Designing a minibinder for a DUF4186 domain-containing protein

How does a small protein hold on to a surface that mixes positive charge with oily patches? That is the problem posed by this site on a bacterial DUF4186 domain-containing protein, where flexible lysines and arginines lie among aromatic rings and a methionine. Covering nonpolar groups is generally favorable, while taking water away from charged groups carries a cost.

Target sequence: MPEEDLFTRLARSKFRSRFRLGPRERDYARAQGREVIAEHARAFISTRLAPEAPANDGRQTPMRGHPVFIAQHATACCCRGCLAKWHRIPQGQGLSGGEQNYVVGVLMRWLDREMTRTDT

Starting binder, 85 residues: GEEIYDEMSAEEFMRYLLRKQRKKGKVRKFLKKFARIFLAFNNLTEKDYKEYGFEDIDEDEAIEMYDDLSPEKRKKMKKVLLKLV

The two are predicted to dock like this:
């Protein structure tokens, strides 16, 4: 499946592999629950990433705080340039509904893997 | 000094710079500077630098980090890195 191929590629990147949920982010994700985190992910993607030219692509997703932000960096969904390079989603056009669903799916898959990881 | 740098792949460019720093015995210092410039281009804080362990990256990792930048960011970072060496 495409998700497994992407995650194999991500595992080979030492930089992307450095991103992990810390205790604060784990506690937050656990307290909110998966469905609420998915709602947050959909909102962040639709408002911050999906527009054709998101305000200040260089003011990128924070690398700490909300679990979704960390997932975005870990999966290279943190800016439109990263989406183009890692996910073949071209810049210059707003994200379609399907593209937004794809991105959210990648984020939630990474988060699911992090929440079940035993060697953090 | 020519525009040969514009024709190098990201990996070729970084390996070239690292090789030059290795001959000077300054690879560790270069990697620390590289990581800090990378943080600035990606809007990372000093806290992020320490918590993610960016003070302890190796040469292969720096190559991957540079290669993972968007083309626009790589172009800008290349100019900064060339001023360091």
């Amino acid at each position: 499946m495409p998700e497994e191929d992407l995650f194999t590629r991500l595992a080979r990147s030492k930089f992307r592999s450095r991103f992990r949920l810390g205790p604060r982010e784990r506690d937050y994700a656990r307290a909110q629950g998966r469905e609420v985190i998915a709602e947050h992910a959909r909102a962040f993607i639709s408002t911050r990433l999906a527009p054709e030219a998101p305000a200040n692509d260089g003011r990128q997703t924070p690398m700490r705080g909300h679990p979704v932000f960390i997932a975005q960096h870990a999966t290279a969904c943190c800016c439109r340039g990263c989406l183009a390079k890692w996910h073949r989603i071209p810049q210059g056009q707003g994200l379609s509904g399907g593209e937004q669903n794809y991105v959210v799916g990648v984020l939630m898959r990474w988060l699911d893997r992090e929440m079940t990881r035993t060697d953090t | 000094g020519e525009e040969i740098y514009d024709e190098m792949s990201a990996e070729e460019f970084m390996r070239y710079l690292l090789r030059k720093q290795r001959k000077k015995g300054k690879v560790r210092k270069f990697l620390k500077k590289f990581a800090r410039i990378f943080l600035a281009f990606n809007n990372l804080t000093e806290k992020d630098y320490k918590e993610y362990g960016f003070e302890d990256i190796d040469e292969d990792e720096a190559i991957e980090m540079y290669d993972d930048l968007s083309p626009e960011k790589r172009k800008k970072m290349k100019k900064v890195l060339l001023k360091l060496v």

Every structure and every change in binding described here is predicted by computation, and none is measured. Each variant is made from the working design, the best binder so far, and is compared with it.

Variant 1. Is binding lost with F54L and I57K? Result: Yes, predicted binding declines sharply, and the starting binder remains the working design. Both replacements fall in a binder loop, where F54 rests against target F15 and R18, and I57 only grazes that arginine. The variant cannot be placed reliably on the target, so its contacts are unknown. Leucine may be a poor substitute for a flat ring, or lysine may be repelled by target R18, but the two effects cannot be separated.

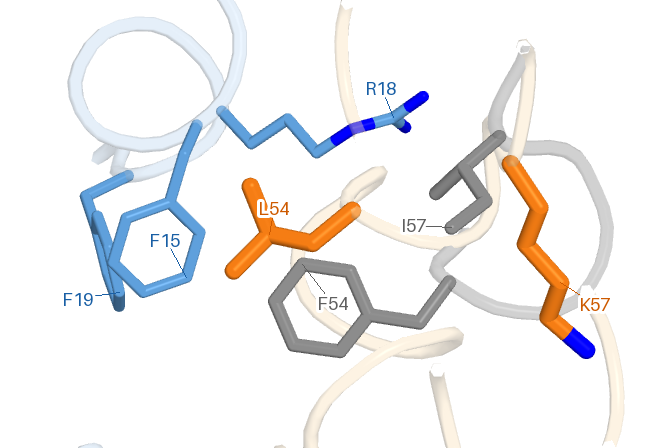
F54L and I57K overlaid on the earlier pose near target F15, R18 and F19, with old side chains in gray, new ones in orange and target residues in blue. Each close-up shows one of several predicted models, with close polar atoms joined by dashes; a bond that most other predictions lack is treated as absent in the text.

Variant 2. Were the binder to carry Y52D and D68L, how would it fare against the target? Result: It is predicted to fare far worse than the working design, and is set aside. Binder Y52, in helix 4, lies against target R18, F19 and R64, hydrogen bonds to the backbone of M63, and bonds to R18 through its own backbone. Binder D68, in helix 5, touches target W86. No dependable arrangement emerges for the variant. Aspartate probably cannot span the surface that tyrosine covers, although D68L may share the blame.

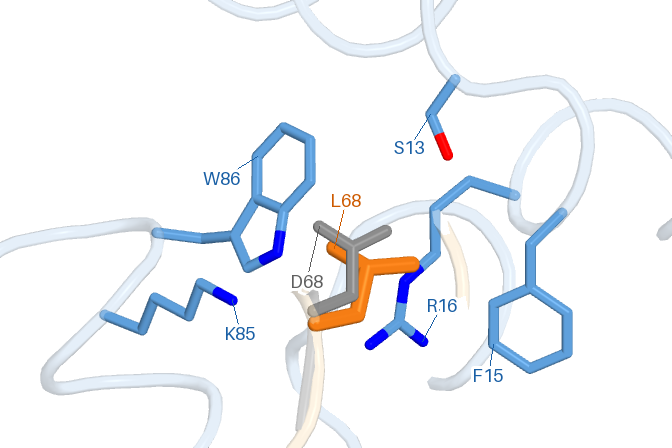
D68L overlaid on the earlier pose, with target S13, F15, R16, K85 and W86.

Variant 3. Do D68S and S70G undermine what the working design already does well? Result: No, they build on it, improving predicted binding, and both are carried forward. Binder position 68 trades its contact with target W86 for one with F15. In the following loop, S70 touches target G81, whereas glycine has no lasting partner. Binder D67 also gains a salt bridge to target K85. Smaller side chains may let the end of helix 5 settle differently, but neither replacement can be credited alone.

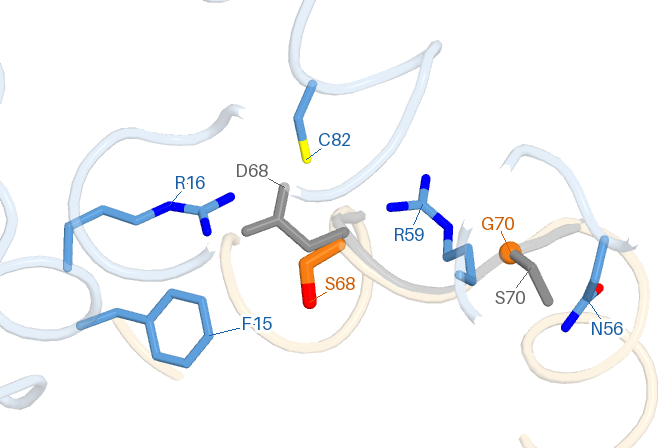
D68S and S70G, with the old binder overlaid on the new pose near target F15, R16, N56, R59 and C82.

Variant 4. Is binding better after Y52R and D56M, or not? Result: It is not. Predicted binding is worse, and the pair is dropped. Arginine at binder position 52 keeps the backbone hydrogen bond to target R18 but loses all of tyrosine's packing and its bonds to target M63 and R64. In the loop, the backbone of D56 bonds to target R18, which methionine merely brushes. Binder D48 and E51 lose their salt bridges to target R64, though binder L44 gains contact with it. A new positive charge between two target arginines plausibly unsettles this region.

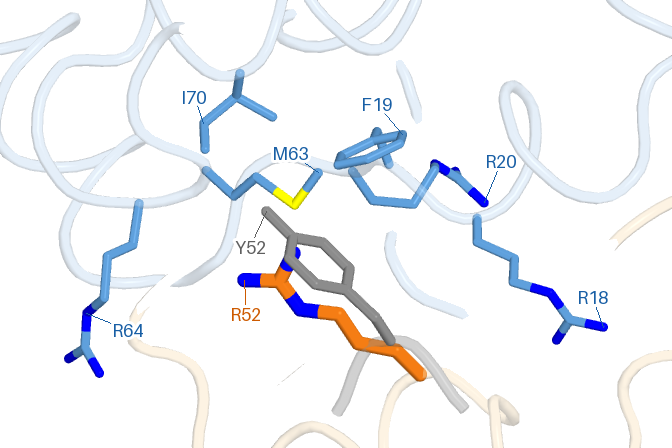
Y52R among target R18, F19, R20, M63, R64 and I70.

Variant 5. Which better describes the variant with D56Y and E64F: a stronger binder than the working design, or a weaker one? Result: A much weaker one, by prediction, so it is not kept. Binder E64, in helix 5, hydrogen bonds to target S13, lies against F15 and forms a salt bridge with R16. In the variant the binder shifts, and phenylalanine meets target G81, C82 and K85 instead. Binder Y56 leans on target K14 and R18 in place of the old backbone bond. Other contacts form, but binder F38 leaves target F15 and M63, and binder N42 also leaves M63. The new packing apparently fails to repay these losses.

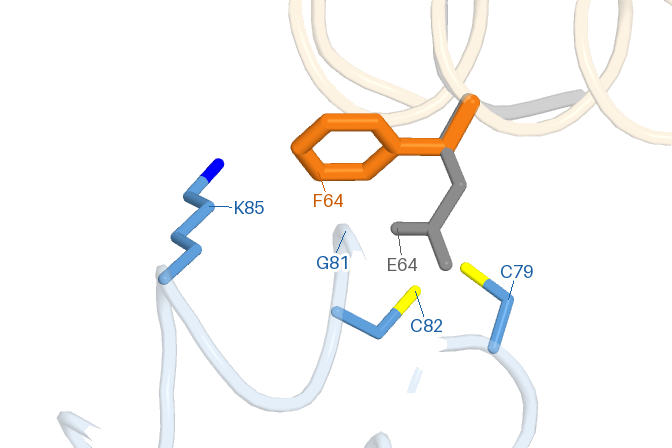
E64F, with the old binder overlaid on the new pose near target C79, G81, C82 and K85.

Variant 6. True or false: the E64V variant binds less tightly than the working design. Result: True, it is predicted to bind far less tightly, and glutamate stays. With no trustworthy model of the complex, valine's contacts cannot be described, but this single replacement isolates binder position 64. Valine is short and uncharged, so it cannot reproduce the bonds to target S13 and R16, and it also suits a helix less well. Either shortcoming could contribute.

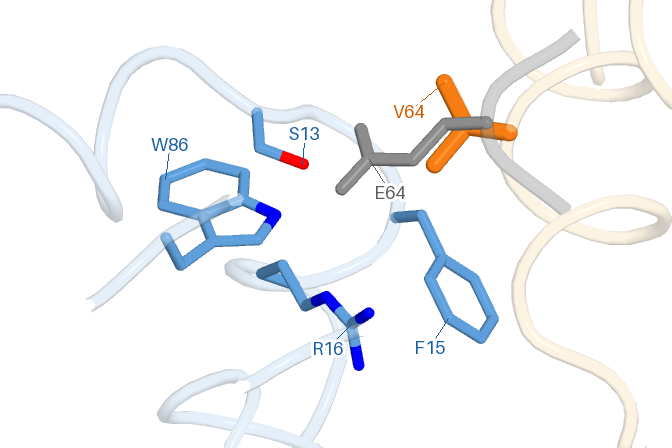
E64V beside target S13, F15, R16 and W86.

Variant 7. Is binding lost with D58E and E64Q? Result: Yes, computed binding falls steeply, and neither is adopted. At binder loop position 58, glutamate keeps aspartate's salt bridge to target K14 and adds packing against it. Glutamine at 64 retains the hydrogen bond to target S13 and the contact with F15, but loses the salt bridge to R16. Since glutamine has nearly the shape of glutamate, the missing charge is the likeliest cause, though D58E is not ruled out.

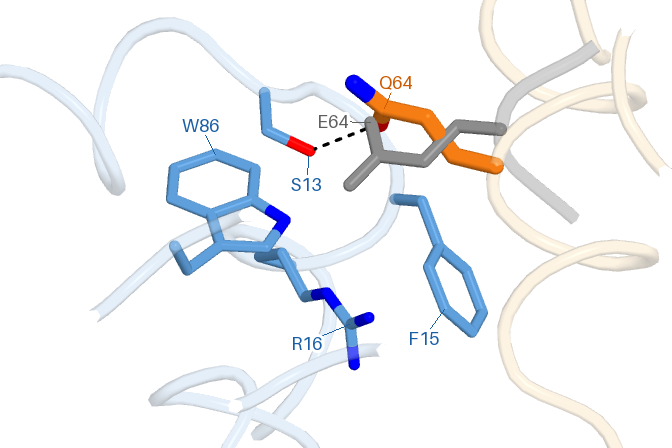
E64Q beside target S13, F15, R16 and W86.

Variant 8. Were the binder to carry D58E and E64I, how would it compare with the working design? Result: It is expected to bind far more weakly, and the working design stands. The modelling finds no convincing fit, so the fate of the salt bridge from binder position 58 to target K14 is unknown. Isoleucine, like valine, offers nothing polar to target S13 or R16, which makes position 64 the main suspect.

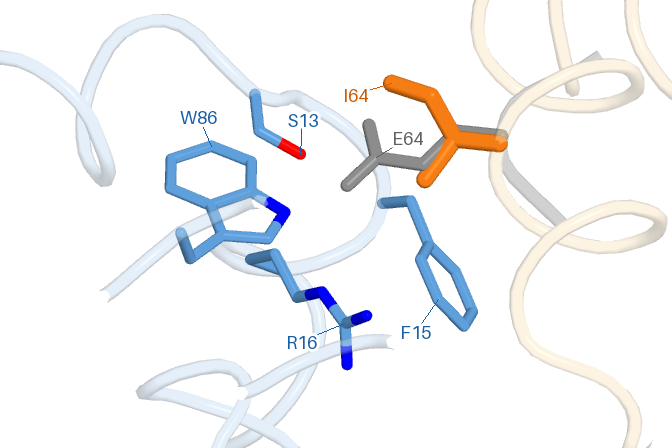
E64I overlaid on the earlier pose, with target S13, F15, R16 and W86.

Variant 9. Do D48P and R74I undermine the working design? Result: Yes, predicted binding suffers badly, and both are discarded. Binder D48, in helix 4, sits against target R64 and pairs with its charge, while proline makes no stable contact. Binder E51 also loses its bridge to R64, and Y52 lets go of target R18, although binder L44 now reaches R64. Position 74, in helix 6, has no steady partner before or after. Proline removes a charge and a backbone hydrogen bond donor at once, so it may distort helix 4 and displace its neighbors.

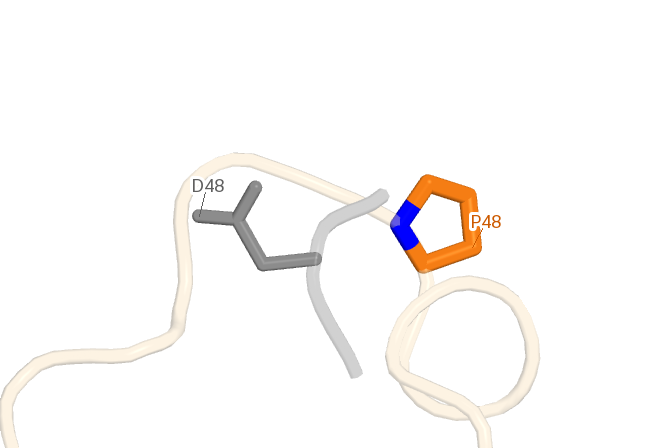
D48P, with the old binder overlaid on the new pose and no target residue close enough to draw.

Variant 10. Is binding better after A40K and G70S, or not? Result: Better, yes, according to the prediction, and this becomes the working design. Serine returns to binder position 70 with new partners. Where glycine has none, it touches target G58, hydrogen bonds to that residue's backbone, and uses its own backbone to bond to target Q60. Binder position 40, in helix 3, makes no sustained contact as alanine or lysine. The serine's bonds offer the visible explanation, but an indirect benefit from lysine remains possible.

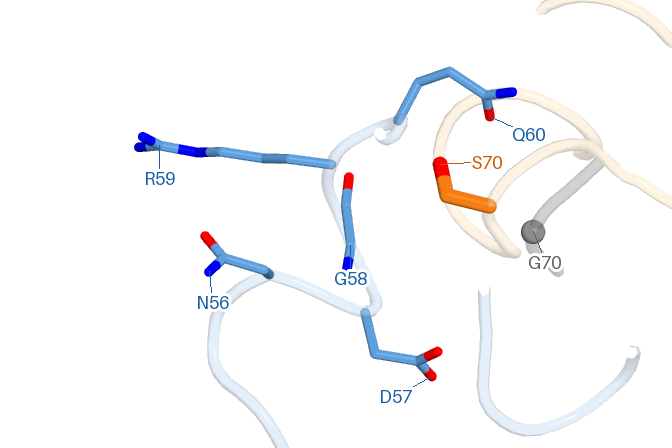
G70S alongside target N56, D57, G58, R59 and Q60.

Variant 11. Which better describes the L69S variant: a stronger binder or a weaker one? Result: Neither. It is predicted to bind about as well as the working design, which keeps its leucine. Either side chain at this binder loop position only skims target Q60. Next door, binder S68 exchanges its contact with target F15 for a hydrogen bond to R16, apparently an even trade.

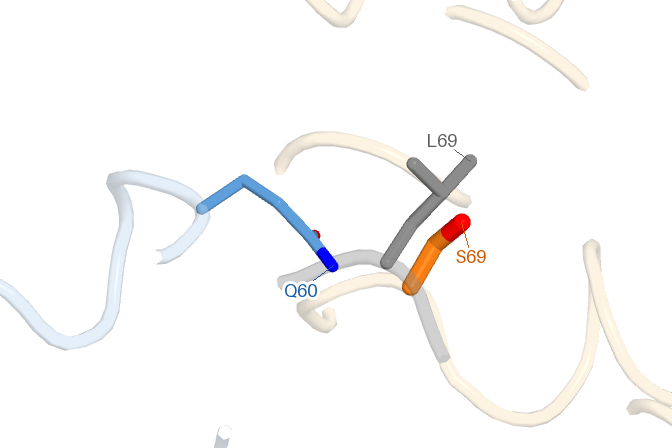
L69S near target Q60.

Variant 12. True or false: the I57F variant holds the target less tightly than the working design does. Result: True, modelled binding is weaker, so isoleucine remains. Both residues make only glancing contact with target R18 from their binder loop. The losses appear elsewhere, as binder E64 gives up its salt bridge to target R16 and binder K73 parts from target Q60. The bulkier ring may nudge the binder out of alignment, though its own contacts do not show how.

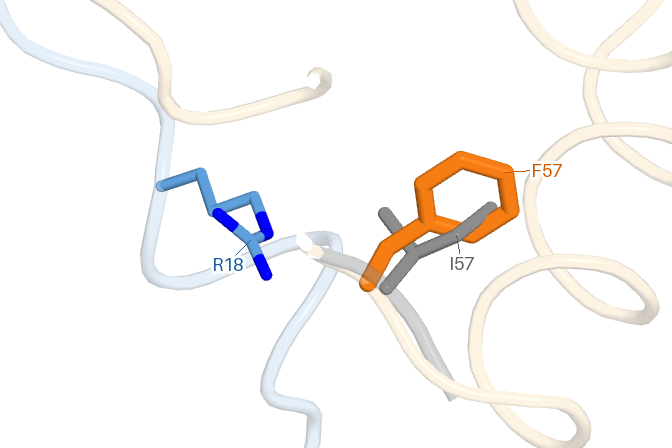
I57F near target R18.

Variant 13. Is binding lost with L39A? Result: No, predicted binding is gained, and alanine joins the working design. Binder position 39 lies in helix 3, beside the interface residue F38, but neither leucine nor alanine has a persistent contact with the target. The contacts do not explain this improvement.

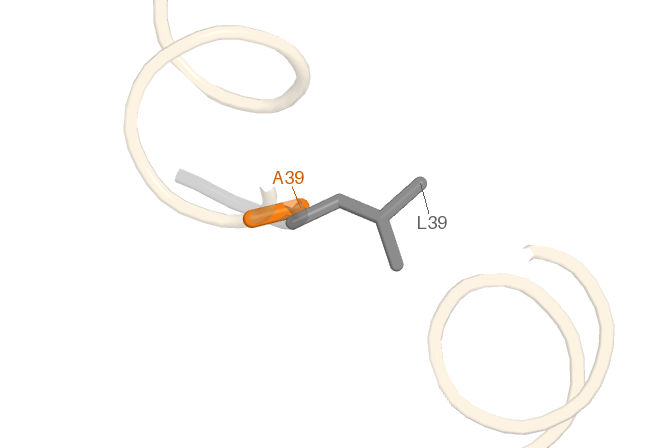
L39A, with no target residue close enough to draw.

Variant 14. Were the binder to carry E72K, how would it fare? Result: Its predicted binding is on par with the working design, and the replacement is not taken up. Binder E72, in helix 6, scarcely reaches target G58, while lysine lies against target D57. Opposite charges might seem promising, but no salt bridge appears, and an exposed contact of this kind may be worth little in water.

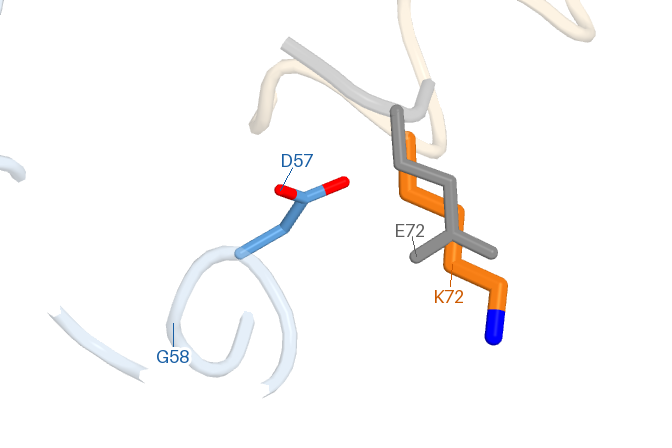
E72K near target D57 and G58.

Variant 15. Do F38Q and F54Y undermine what the working design does well? Result: Yes, they cause a large drop in predicted binding, and both phenylalanines stay. Binder F38, in helix 3, covers target F15 and M63, while F54 meets target F15 and R18 from the loop. The variant's position on the target is too uncertain to read. Each replacement brings a polar group toward the ring of target F15, an amide in one case and a hydroxyl in the other, and either could spoil the nonpolar packing.

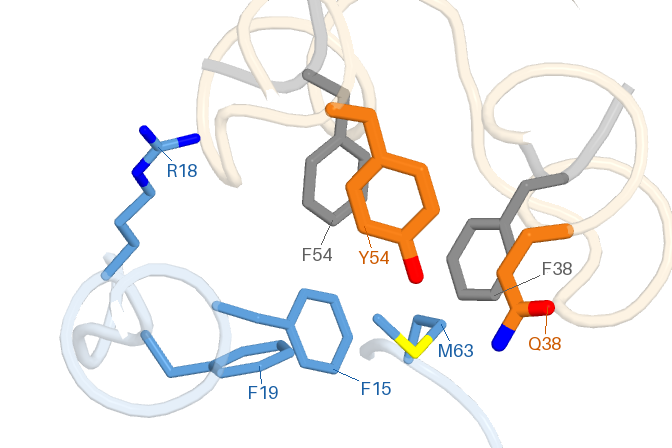
F38Q and F54Y with target F15, R18, F19 and M63.

Variant 16. Is binding better after E64Y, or not? Result: It is not. The prediction is far worse, and the variant is left behind. No credible complex is obtained to show what replaces glutamate's contacts with target S13, F15 and R16. Tyrosine can pack and hydrogen bond, but it is bulky and neutral, so the outcome again fits a need for negative charge opposite target R16.

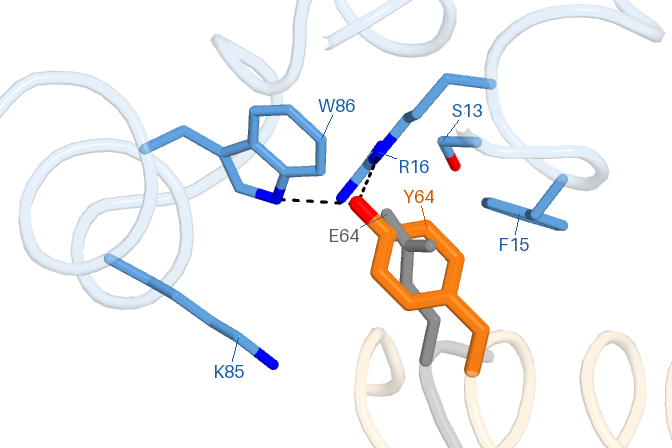
E64Y with target S13, F15, R16, K85 and W86.

Variant 17. Is the E61D variant a stronger binder than the working design, or a weaker one? Result: Neither. Computed binding is about equal, and E61 is retained. This glutamate in binder helix 5 lies along target K14 and forms a salt bridge with R18. Aspartate keeps the bridge and swaps the K14 contact for a hydrogen bond to the backbone of target F15. The position seems to tolerate a shorter side chain when the charge is preserved.

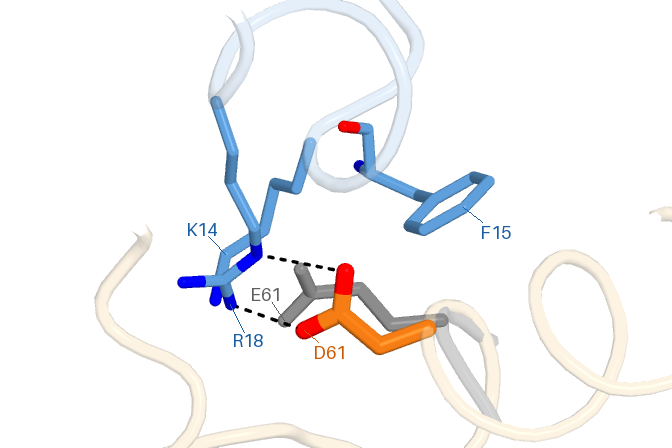
E61D with target K14, F15 and R18.

Variant 18. True or false: with E64I alone, the binder holds the target less tightly than the working design does. Result: True, and by a wide predicted margin, so nothing changes. The variant has no reliable bound structure, and isoleucine's side chain cannot supply glutamate's bonds to target S13 and R16. This suggests that E64I is enough to account for the decline in variant 8, without any help from D58E.

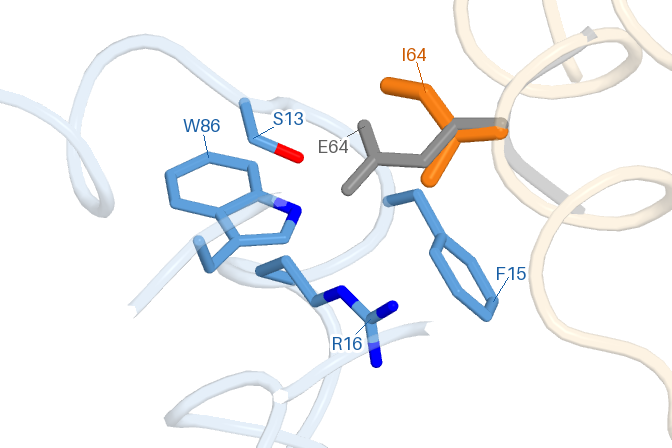
E64I overlaid on the earlier pose, beside target S13, F15, R16 and W86.

The best design overall is variant 13: GEEIYDEMSAEEFMRYLLRKQRKKGKVRKFLKKFARIFAKFNNLTEKDYKEYGFEDIDEDEAIEMYDSLSPEKRKKMKKVLLKLV

It differs from the start by L39A, A40K and D68S, since position 70 ends as the serine it begins with. Its predicted binding is far better than that of the starting binder, and its interface is modelled with confidence.

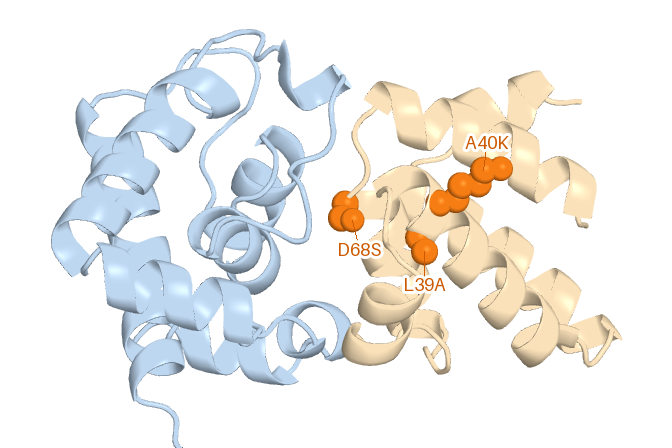
The whole final complex, with the target in pale blue, the binder in pale orange and the side chains that differ from the start as orange spheres.

What, then, does this target want from a binder? The predictions favor a nonpolar center with aromatic side chains. Binder F38, F54 and M65 gather around target F15, binder F38, N42 and L44 cover target M63, and binder Y52 combines packing and hydrogen bonds across target R18, F19, M63 and R64. Every variant that alters F38, Y52 or F54 fares worse, although each carries two replacements.

Around that center, the predictions favor acids facing the target's positive charges. Binder D48 and E51 pair with target R64, binder D58 with target K14, binder E61 with target R18, binder E64 with target R16, and binder D67 with target K85. The case is strongest for glutamate at 64, where every neutral substitute tried comes with a large predicted loss, while position 61 accepts either acid. Serines at binder positions 68 and 70, lysine at 40 and alanine at 39 complete the favored design, with only the alanine's benefit shown in isolation.

The predictions argue against removing the charge at binder position 64 or putting a bulky ring at 57. More tentatively, they discourage proline in helix 4, polar substitutes for the phenylalanines around target F15, and new positive charges beside target R18.